A phenylalanine at the end of a helix, with leucine, isoleucine and alanine side chains nearby, marked the binding site on an Hpt domain-containing protein from a Chloroflexota bacterium. The binder was a nanobody of 115 residues.

Target sequence: MENSNDDTRGEIIVRLDPLIQDIVIDFLQHRRENASAISDAIETSDFETVGDIGHDIEGTAGAFGFSEMGLIGRSLQQAAHESSLVDIRTLAEELTSYLDRLRIVYE

Starting nanobody sequence: QVQLQESGGGLVQAGGSLRLSCAASGSVSGSSLTTWYRQAPGKQREWVATMLGDRILKYASSVEGRFTLSRDNAKNTVYLQMNSLKPEDTAVYYCNLFYGGTSYWGQGTQVTVSS

Predicted starting complex, target first:
């Protein structure tokens, strides 16, 4: 229902080949699952899981032109290494905001 | 700039094998989506298999169990091992590299499977 920091951030438009649409949908669903997994990991201080998620995001997001998502992944690894729950929580919110703002145009 | 070169096509009898190569110049591994497509004469282009970095994502049901993706990072090359080939696999095979929102295509390599 609510967007995180709604209209102040605006939409993120990415133009992609319609031939890869199913792959993109699947990729984004997994990133939503990542956001939930990070929330769970925060509750148990499971920094290893956060670091692994961050690594995976950094290694894959760039393939789709989701460069900001890739940077969030790198930052998650750093925050996990530093055991910073505050930073991890902020980055999880940024990941969710990015996903909510992302609009794919298939051309 | 990224350039792709497919190779490894040829004429083979049904039941045979071929290995296609997609070599990229200047490509960055781990951050790209490599997809094999094929197009038979008079037909639309068909998706075959996709790899994200080193990870195999999916095969088309028509080739699953017969085709295998792999990657040689040192040569910046993705391979499509095609076993148990059928006449229906006859097509021009194209490699696509998707990176940073941009698609890069090779010129294709012909695969012909005789009965």
């Amino acid at each position: 229902m609510e967007n995180s920091n709604d209209d102040t951030r605006g939409e993120i438009i990415v133009r992609l080949d319609p031939l890869i649409q199913d792959i993109v949908i699947d990729f984004l669903q997994h990133r939503r699952e990542n956001a939930s997994a990070i929330s769970d990991a925060i509750e148990t201080s499971d920094f290893e899981t956060v670091g692994d998620i961050g690594h995976d995001i950094e290694g894959t997001a760039g393939a789709f032109g989701f460069s900001e998502m890739g940077l969030i992944g790198r930052s998650l690894q750093q925050a996990a290494h530093e055991s910073s729950l505050v930073d991890i929580r902020t980055l999880a919110e940024e990941l969710t905001s990015y996903l909510d703002r992302l609009r794919i145009v298939y051309e | 700039q990224v350039q792709l070169q497919e190779s490894g096509g040829g004429l083979v009898q049904a039941g045979g094998s071929l290995r296609l190569s997609c070599a990229a110049s200047g490509s960055v591994s781990g951050s790209s989506l490599t997809t094999w497509y094929r197009q038979a004469p008079g037909k639309q282009r068909e998706w075959v298999a996709t790899m994200l970095g080193d990870r195999i994502l999916k095969y088309a049901s028509s080739v699953e169990g017969r085709f295998t993706l792999s990657r040689d990072n040192a040569k910046n090359t993705v391979y499509l091992q095609m076993n148990s080939l059928k006449p229906e696999d006859t097509a021009v095979y194209y490699c696509n590299l998707f990176y940073g929102g941009t698609s890069y295509w090779g010129q294709g390599t012909q695969v012909t499977v005789s009965s």

All structures and binding changes described here were computed from predicted interfaces rather than measured. Residues are numbered sequentially along each chain, not by an antibody scheme.

In the starting model, that phenylalanine, target F64, was met by binder L33 in CDR1, L52 in CDR2 and F98 in CDR3. Binder Y37 lay against target L19, binder T50 touched target I23, and binder R55 paired with target D56. Each variant carried one mutation in the best nanobody so far, called the template.

## Variant 1: L33F

Binder L33 rested against target I20, I23 and F64. As far as binding the target went, L33F was predicted to be detrimental, and leucine stayed. The variant could not be placed reliably on the target, so crowding by the larger, more rigid ring was only a possible explanation.

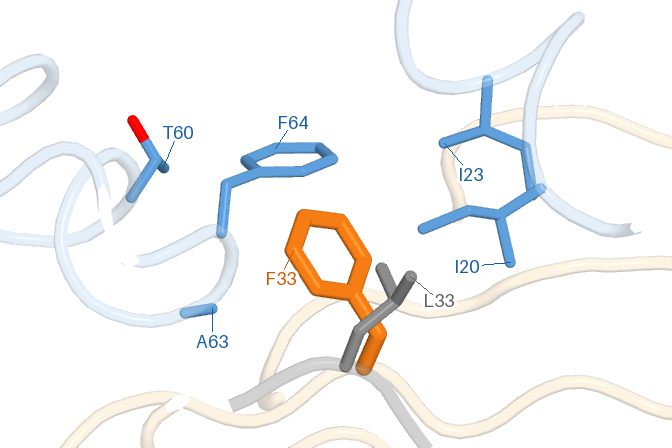
L33F, with the old side chain gray, the new one orange, and target I20, I23, T60, A63 and F64 blue. In every panel, a dashed line is a polar contact in that particular model; the discussion ignores those that don't recur across predictions.

## Variant 2: S103E

In CDR3, S103 grazed target D17. The predicted outcome for S103E, compared with the template, was a loss, and the mutation was dropped. No dependable structure emerged, although a glutamate placed near an aspartate might have suffered charge repulsion.

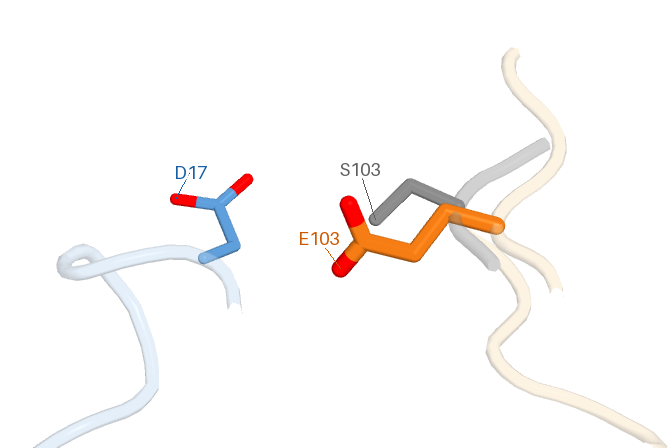
S103E laid onto the template's pose, with target D17.

## Variant 3: G30D

G30 in CDR1 had no consistent contact with the target. The computed effect of G30D was neutral, leaving the template unchanged. The aspartate found no partner either. Elsewhere, binder Y99 settled against target G62 and A63, without evident benefit.

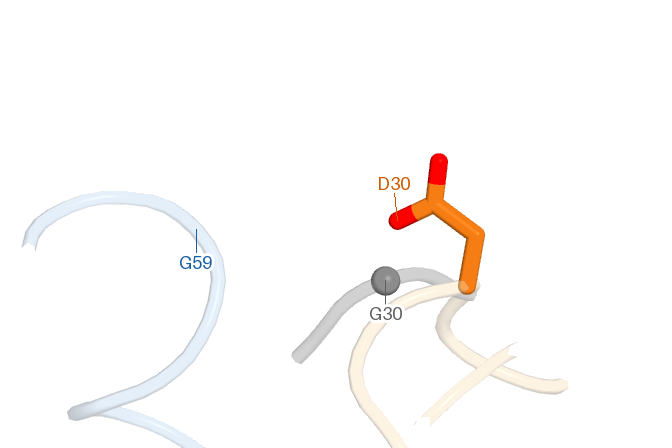
G30D with target G59.

## Variant 4: R55N

In CDR2, R55 formed a salt bridge with target D56. Bearing R55N, the nanobody was predicted to bind about as strongly as before, and arginine was retained. Asparagine made no lasting target contact, which suggested that the bridge contributed little. Surface ion pairs often gain hardly more than they give up in interactions with water.

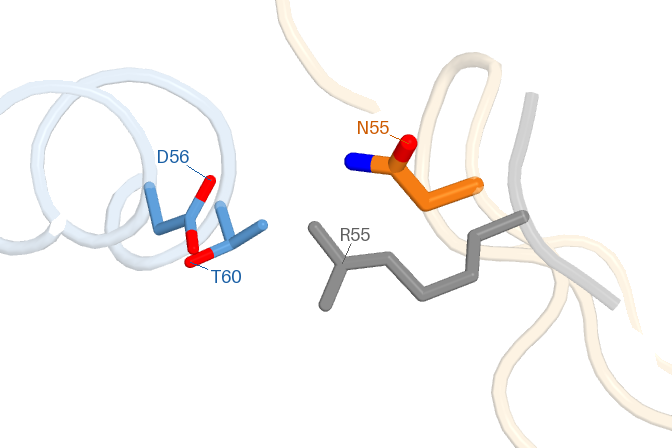
R55N with target D56 and T60.

## Variant 5: G100R

G100 in CDR3 brushed target G62. G100R pushed predicted binding downward and was set aside. The resulting pose was uncertain. Glycine permits close approaches and unusual backbone angles, and a bulky arginine may have denied the loop one or both.

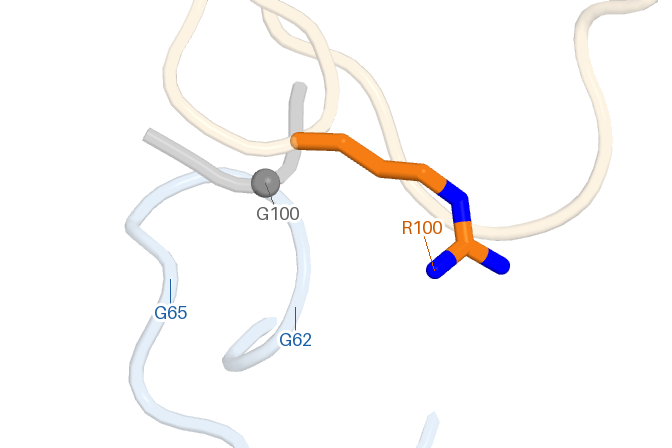
G100R with target G62 and G65.

## Variant 6: S32V

S32 in CDR1 made only glancing contact with target A63. For binding the target, S32V was modelled as neutral, so the template kept serine. The valine had no persistent target contact, and its added nonpolar surface apparently went unused.

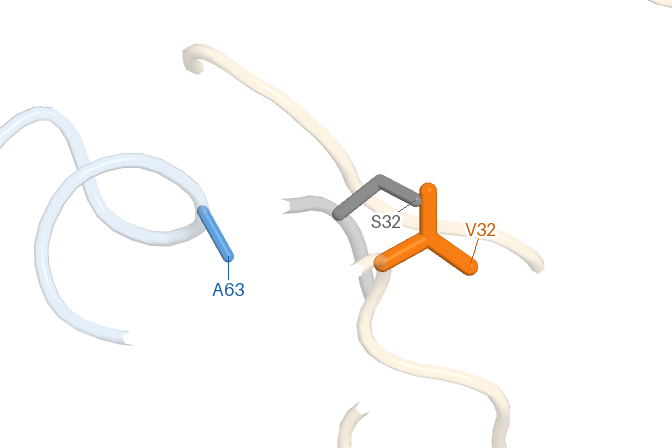
S32V with target A63.

## Variant 7: Y99F

Y99 in CDR3 lay just within reach of target A63. Against the template, the predicted result of Y99F was a wash, and tyrosine remained. Phenylalanine touched A63 just as lightly, implying that the tyrosine hydroxyl did little at this interface.

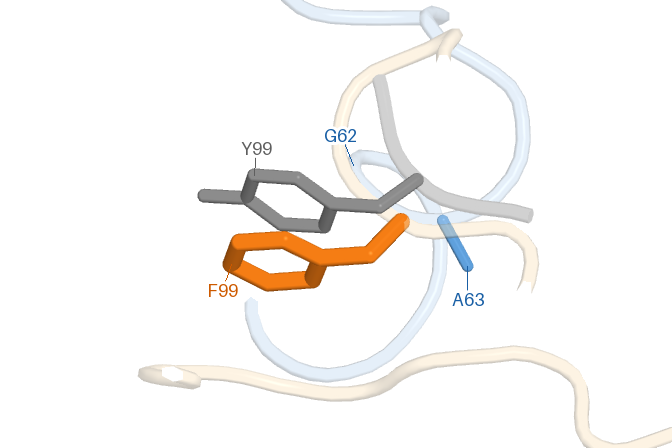
Y99F with target G62 and A63.

## Variant 8: R55K

R55K exchanged the arginine paired with target D56 for another positive residue. Its computed effect on binding was neutral, and it was not adopted. Lysine preserved the charge but held no stable contact with the target, again suggesting that the salt bridge was dispensable.

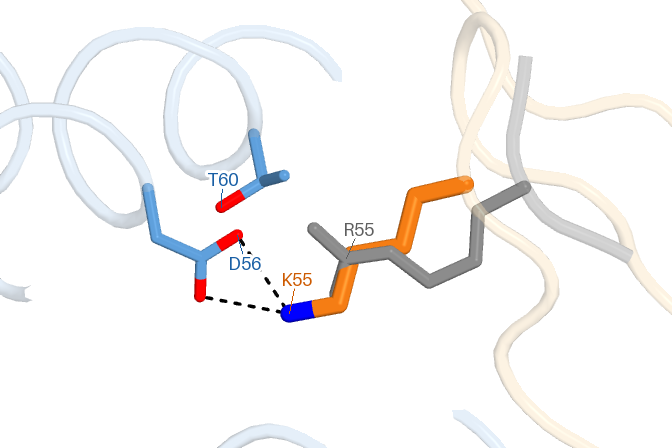
R55K with target D56 and T60.

## Variant 9: L52Y

L52 in CDR2 nestled among target F27, T60 and F64. With L52Y, the nanobody was expected to bind less strongly, so leucine was kept. No trustworthy pose was obtained. A space bordered by target aromatic rings may have suited leucine while leaving too little room for tyrosine and its polar hydroxyl.

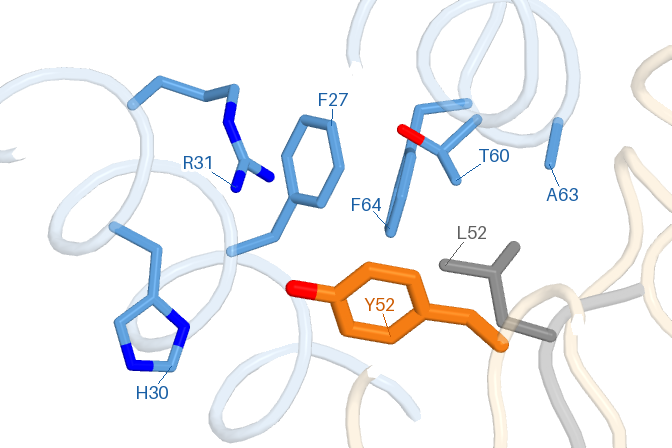
L52Y with target F27, H30, R31, T60, A63 and F64.

## Variant 10: F98L

F98 in CDR3 pressed against target L16, I20, A63 and F64. F98L moved predicted binding upward, and this variant became the template.

Leucine gave up target I20 but retained L16, A63 and F64. Meanwhile, the backbones of binder G100 and G101 gained hydrogen bonds to the backbone of target A63. The smaller side chain probably let CDR3 settle against the end of the helix while still covering the hydrophobic patch.

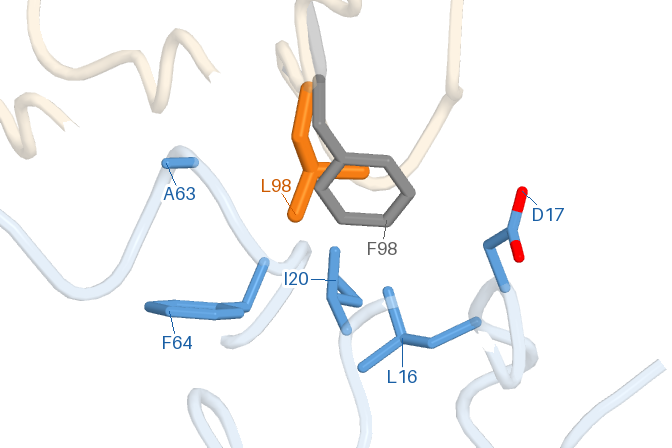
F98L with target L16, D17, I20, A63 and F64.

## Variant 11: R55E

R55E reversed the charge of the binder residue bridged to target D56. As far as predicted binding was concerned, the mutation was neutral, and the template stood. The glutamate sat near D56, like charge beside like charge, with no clear penalty. Together with the asparagine and lysine variants, this argued that charge mattered little here.

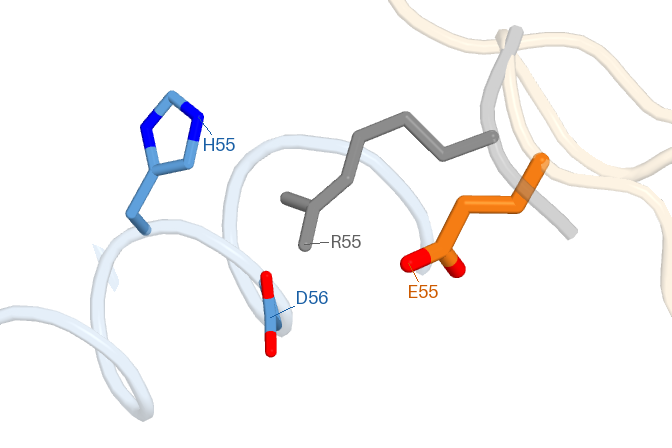
R55E with target H55 and D56.

## Variant 12: L33F

In the template carrying F98L, binder L33 contacted target I23 and F64. Relative to that template, L33F gave a predicted loss and was discarded.

The ring kept those contacts and reached target A63, while binder L98 exchanged target L16 for I20. Binder positions 33 and 98 shared target F64, so extra bulk at one plausibly disturbed the other. Leucine had now been preferred at position 33 in both backgrounds.

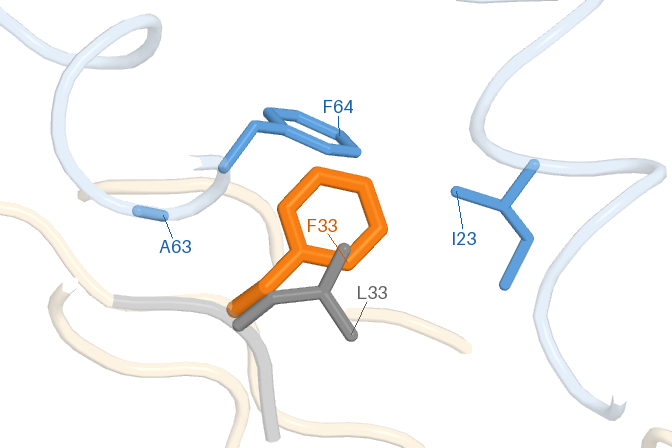
L33F with target I23, A63 and F64.

## Variant 13: L98D

Binder L98 covered target L16, A63 and F64. The computed effect of L98D was strongly unfavorable for binding, and leucine stayed. The complex could not be modelled with confidence. Aspartate resembles leucine in outline, but burying its charge against nonpolar groups would likely have cost hydration and offered nothing in return.

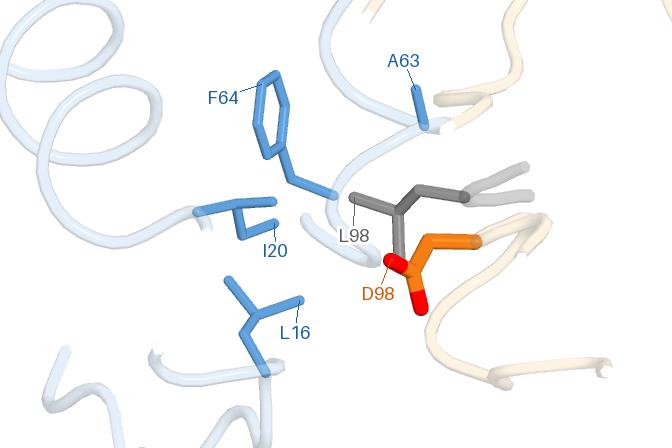
L98D with target L16, I20, A63 and F64.

## Variant 14: G101N

G101 in CDR3 shared a backbone hydrogen bond with target A63. Carrying G101N, the nanobody was predicted to bind with essentially unchanged strength, and glycine was retained.

The contacts nevertheless shifted. Asparagine lost the hydrogen bond and only skimmed target V14, and binder L98 came away from target L16, A63 and F64. Binder R45 gained a salt bridge to target D17, while binder L57 and K58 met target I23. These gains may have offset the losses.

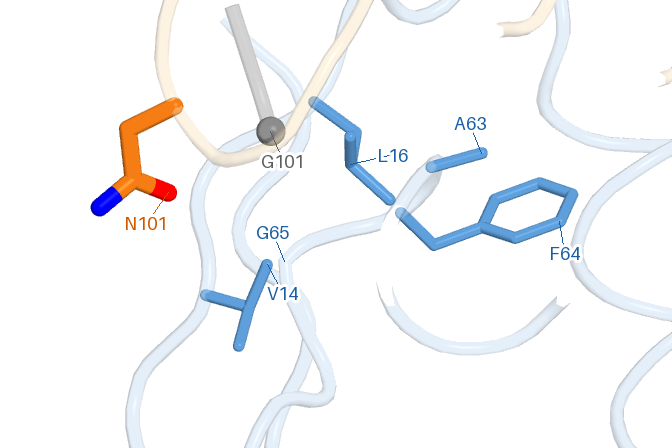
G101N with target V14, L16, A63, F64 and G65.

## Variant 15: G53N

G53 in CDR2 had no regular partner on the target. G53N raised predicted binding and joined F98L in the template.

The asparagine formed a hydrogen bond to the backbone of target G59, a plausible source of the gain, since a helical glycine leaves its main chain unusually accessible. Other changes may also have counted. Binder R45 gained a salt bridge with target D17, binder G100 lost its hydrogen bond to target A63, and binder W105 left target L19.

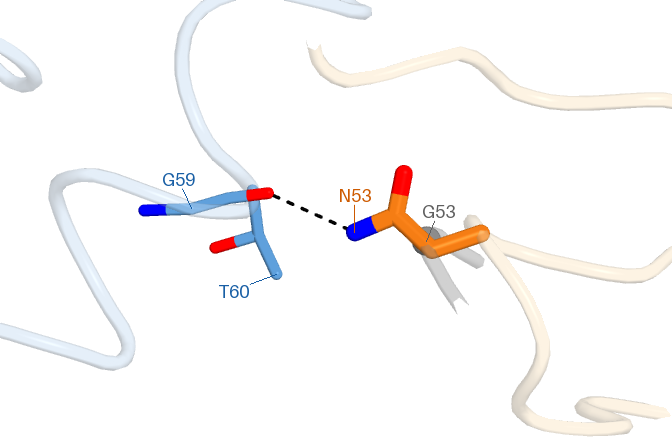
G53N with target G59 and T60.

## Variant 16: G101K

Binder G101 still bonded to target A63, backbone to backbone. For binding the target, G101K was predicted to be severely detrimental, and it was rejected.

Lysine lay against target G65 instead, and binder L98 lost target L16, A63 and F64. The long side chain may have lifted CDR3 off the patch. G101N had shed the same contacts with little net effect, but it did so in an earlier template and gained contacts elsewhere that were not gained here.

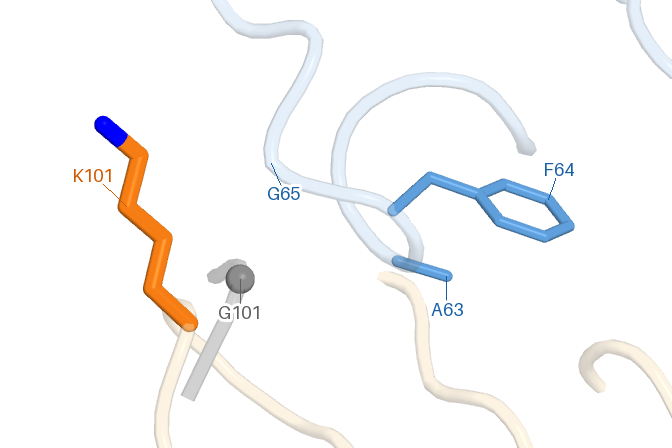
G101K with target A63, F64 and G65.

## Variant 17: S31D

S31 in CDR1 sat against target T60 and formed a hydrogen bond to the backbone of target A63. Compared with the template, the predicted outcome of S31D was a large loss, so serine remained.

Aspartate lost both interactions and touched target G59, and the bridge from binder R45 to target D17 disappeared. The C-terminal end of a helix presents free carbonyl oxygens, which probably welcomed the serine hydroxyl as a donor but repelled a carboxylate.

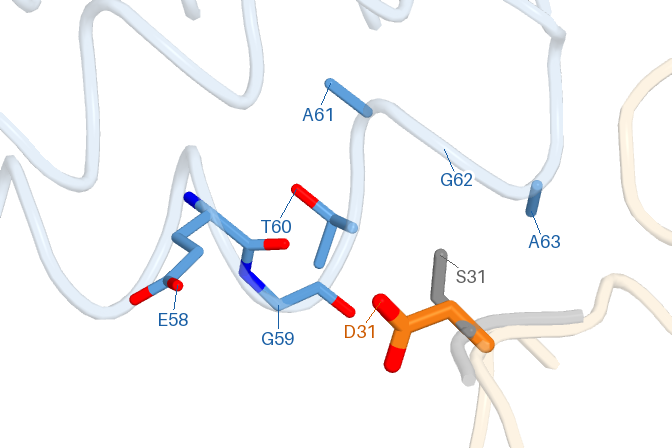
S31D with target E58, G59, T60, A61, G62 and A63.

## Variant 18: S32V

With F98L and G53N in place, binder S32 still only brushed target A63. The computed effect of S32V was now favorable, and the mutation was carried forward.

Valine touched A63 just as faintly, and binder W47 lost contact with target I23, so the contacts did not explain the gain. The same mutation had been neutral in the starting nanobody, suggesting that its value depended on the surrounding sequence.

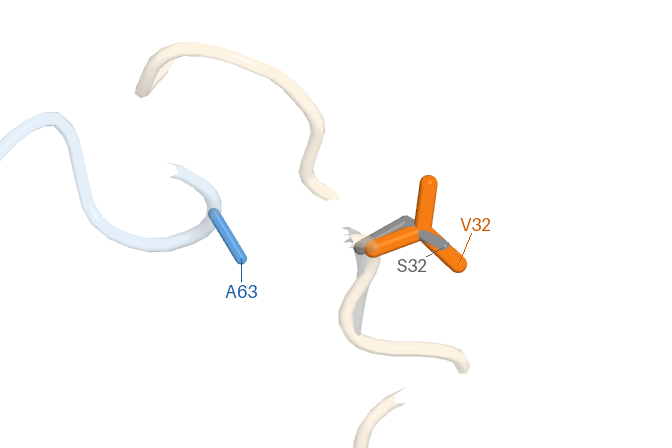
S32V with target A63.

## Variant 19: T50S

T50 in CDR2 leaned on target I23. Bearing T50S, the nanobody was predicted to bind more strongly, and it became the template. Serine maintained the contact with I23. Removing a methyl group might have eased a tight fit, but the contacts themselves revealed no cause.

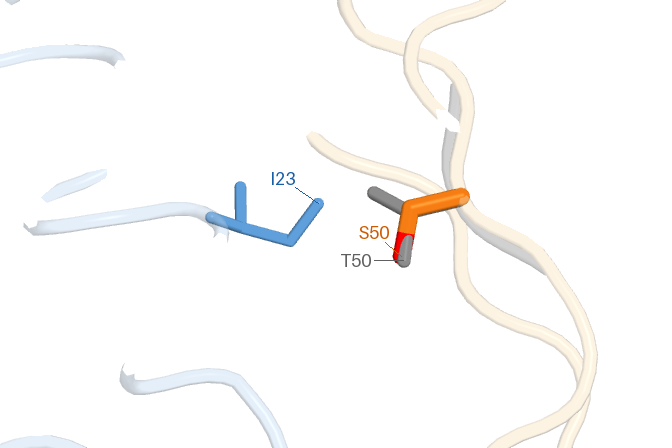
T50S with target I23.

## What the target wants from a binder

The best design combined S32V, T50S, G53N and F98L. It was predicted to bind far better than the starting nanobody, and its interface was modelled with confidence.

Final sequence: QVQLQESGGGLVQAGGSLRLSCAASGSVSGSVLTTWYRQAPGKQREWVASMLNDRILKYASSVEGRFTLSRDNAKNTVYLQMNSLKPEDTAVYYCNLLYGGTSYWGQGTQVTVSS

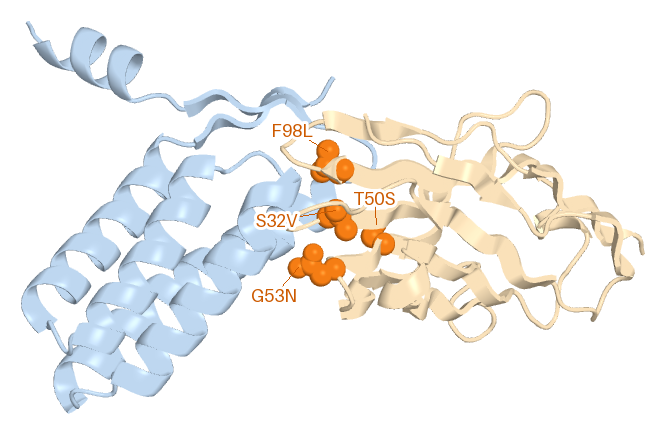
The final complex, with the target pale blue, the binder pale orange, and the side chains that differ from the start as orange spheres.

The predictions favored moderately sized aliphatic side chains around target F64. Binder L33 also covered target I23, binder L52 reached target F27 and T60, and binder L98 reached target L16 and A63. Around this core, framework residues Y37 and R45 lay on target L19, and binder S50, L57 and K58 on target I23.

They also favored hydrogen bonds to the target backbone near the end of the helix. Binder S31 bonded to target T60, G62 and A63, binder N53 to target G59, and the backbones of binder G100 and G101 to target G62 and A63, respectively. Small, uncharged polar side chains and glycines suited these roles. Serine at binder position 50 and, in the later background, valine at 32 were preferred for less evident reasons.

The predictions disfavored aromatic rings at binder positions 33, 52 and 98, acidic residues at 31, 98 and 103, and long basic residues at 100 and 101. The salt bridge from binder R55, by contrast, could be removed or turned into a like-charge pair with little effect. The strongest predicted binding came from leucines fitted to the hydrophobic patch and uncharged groups bonded to the backbone beside it.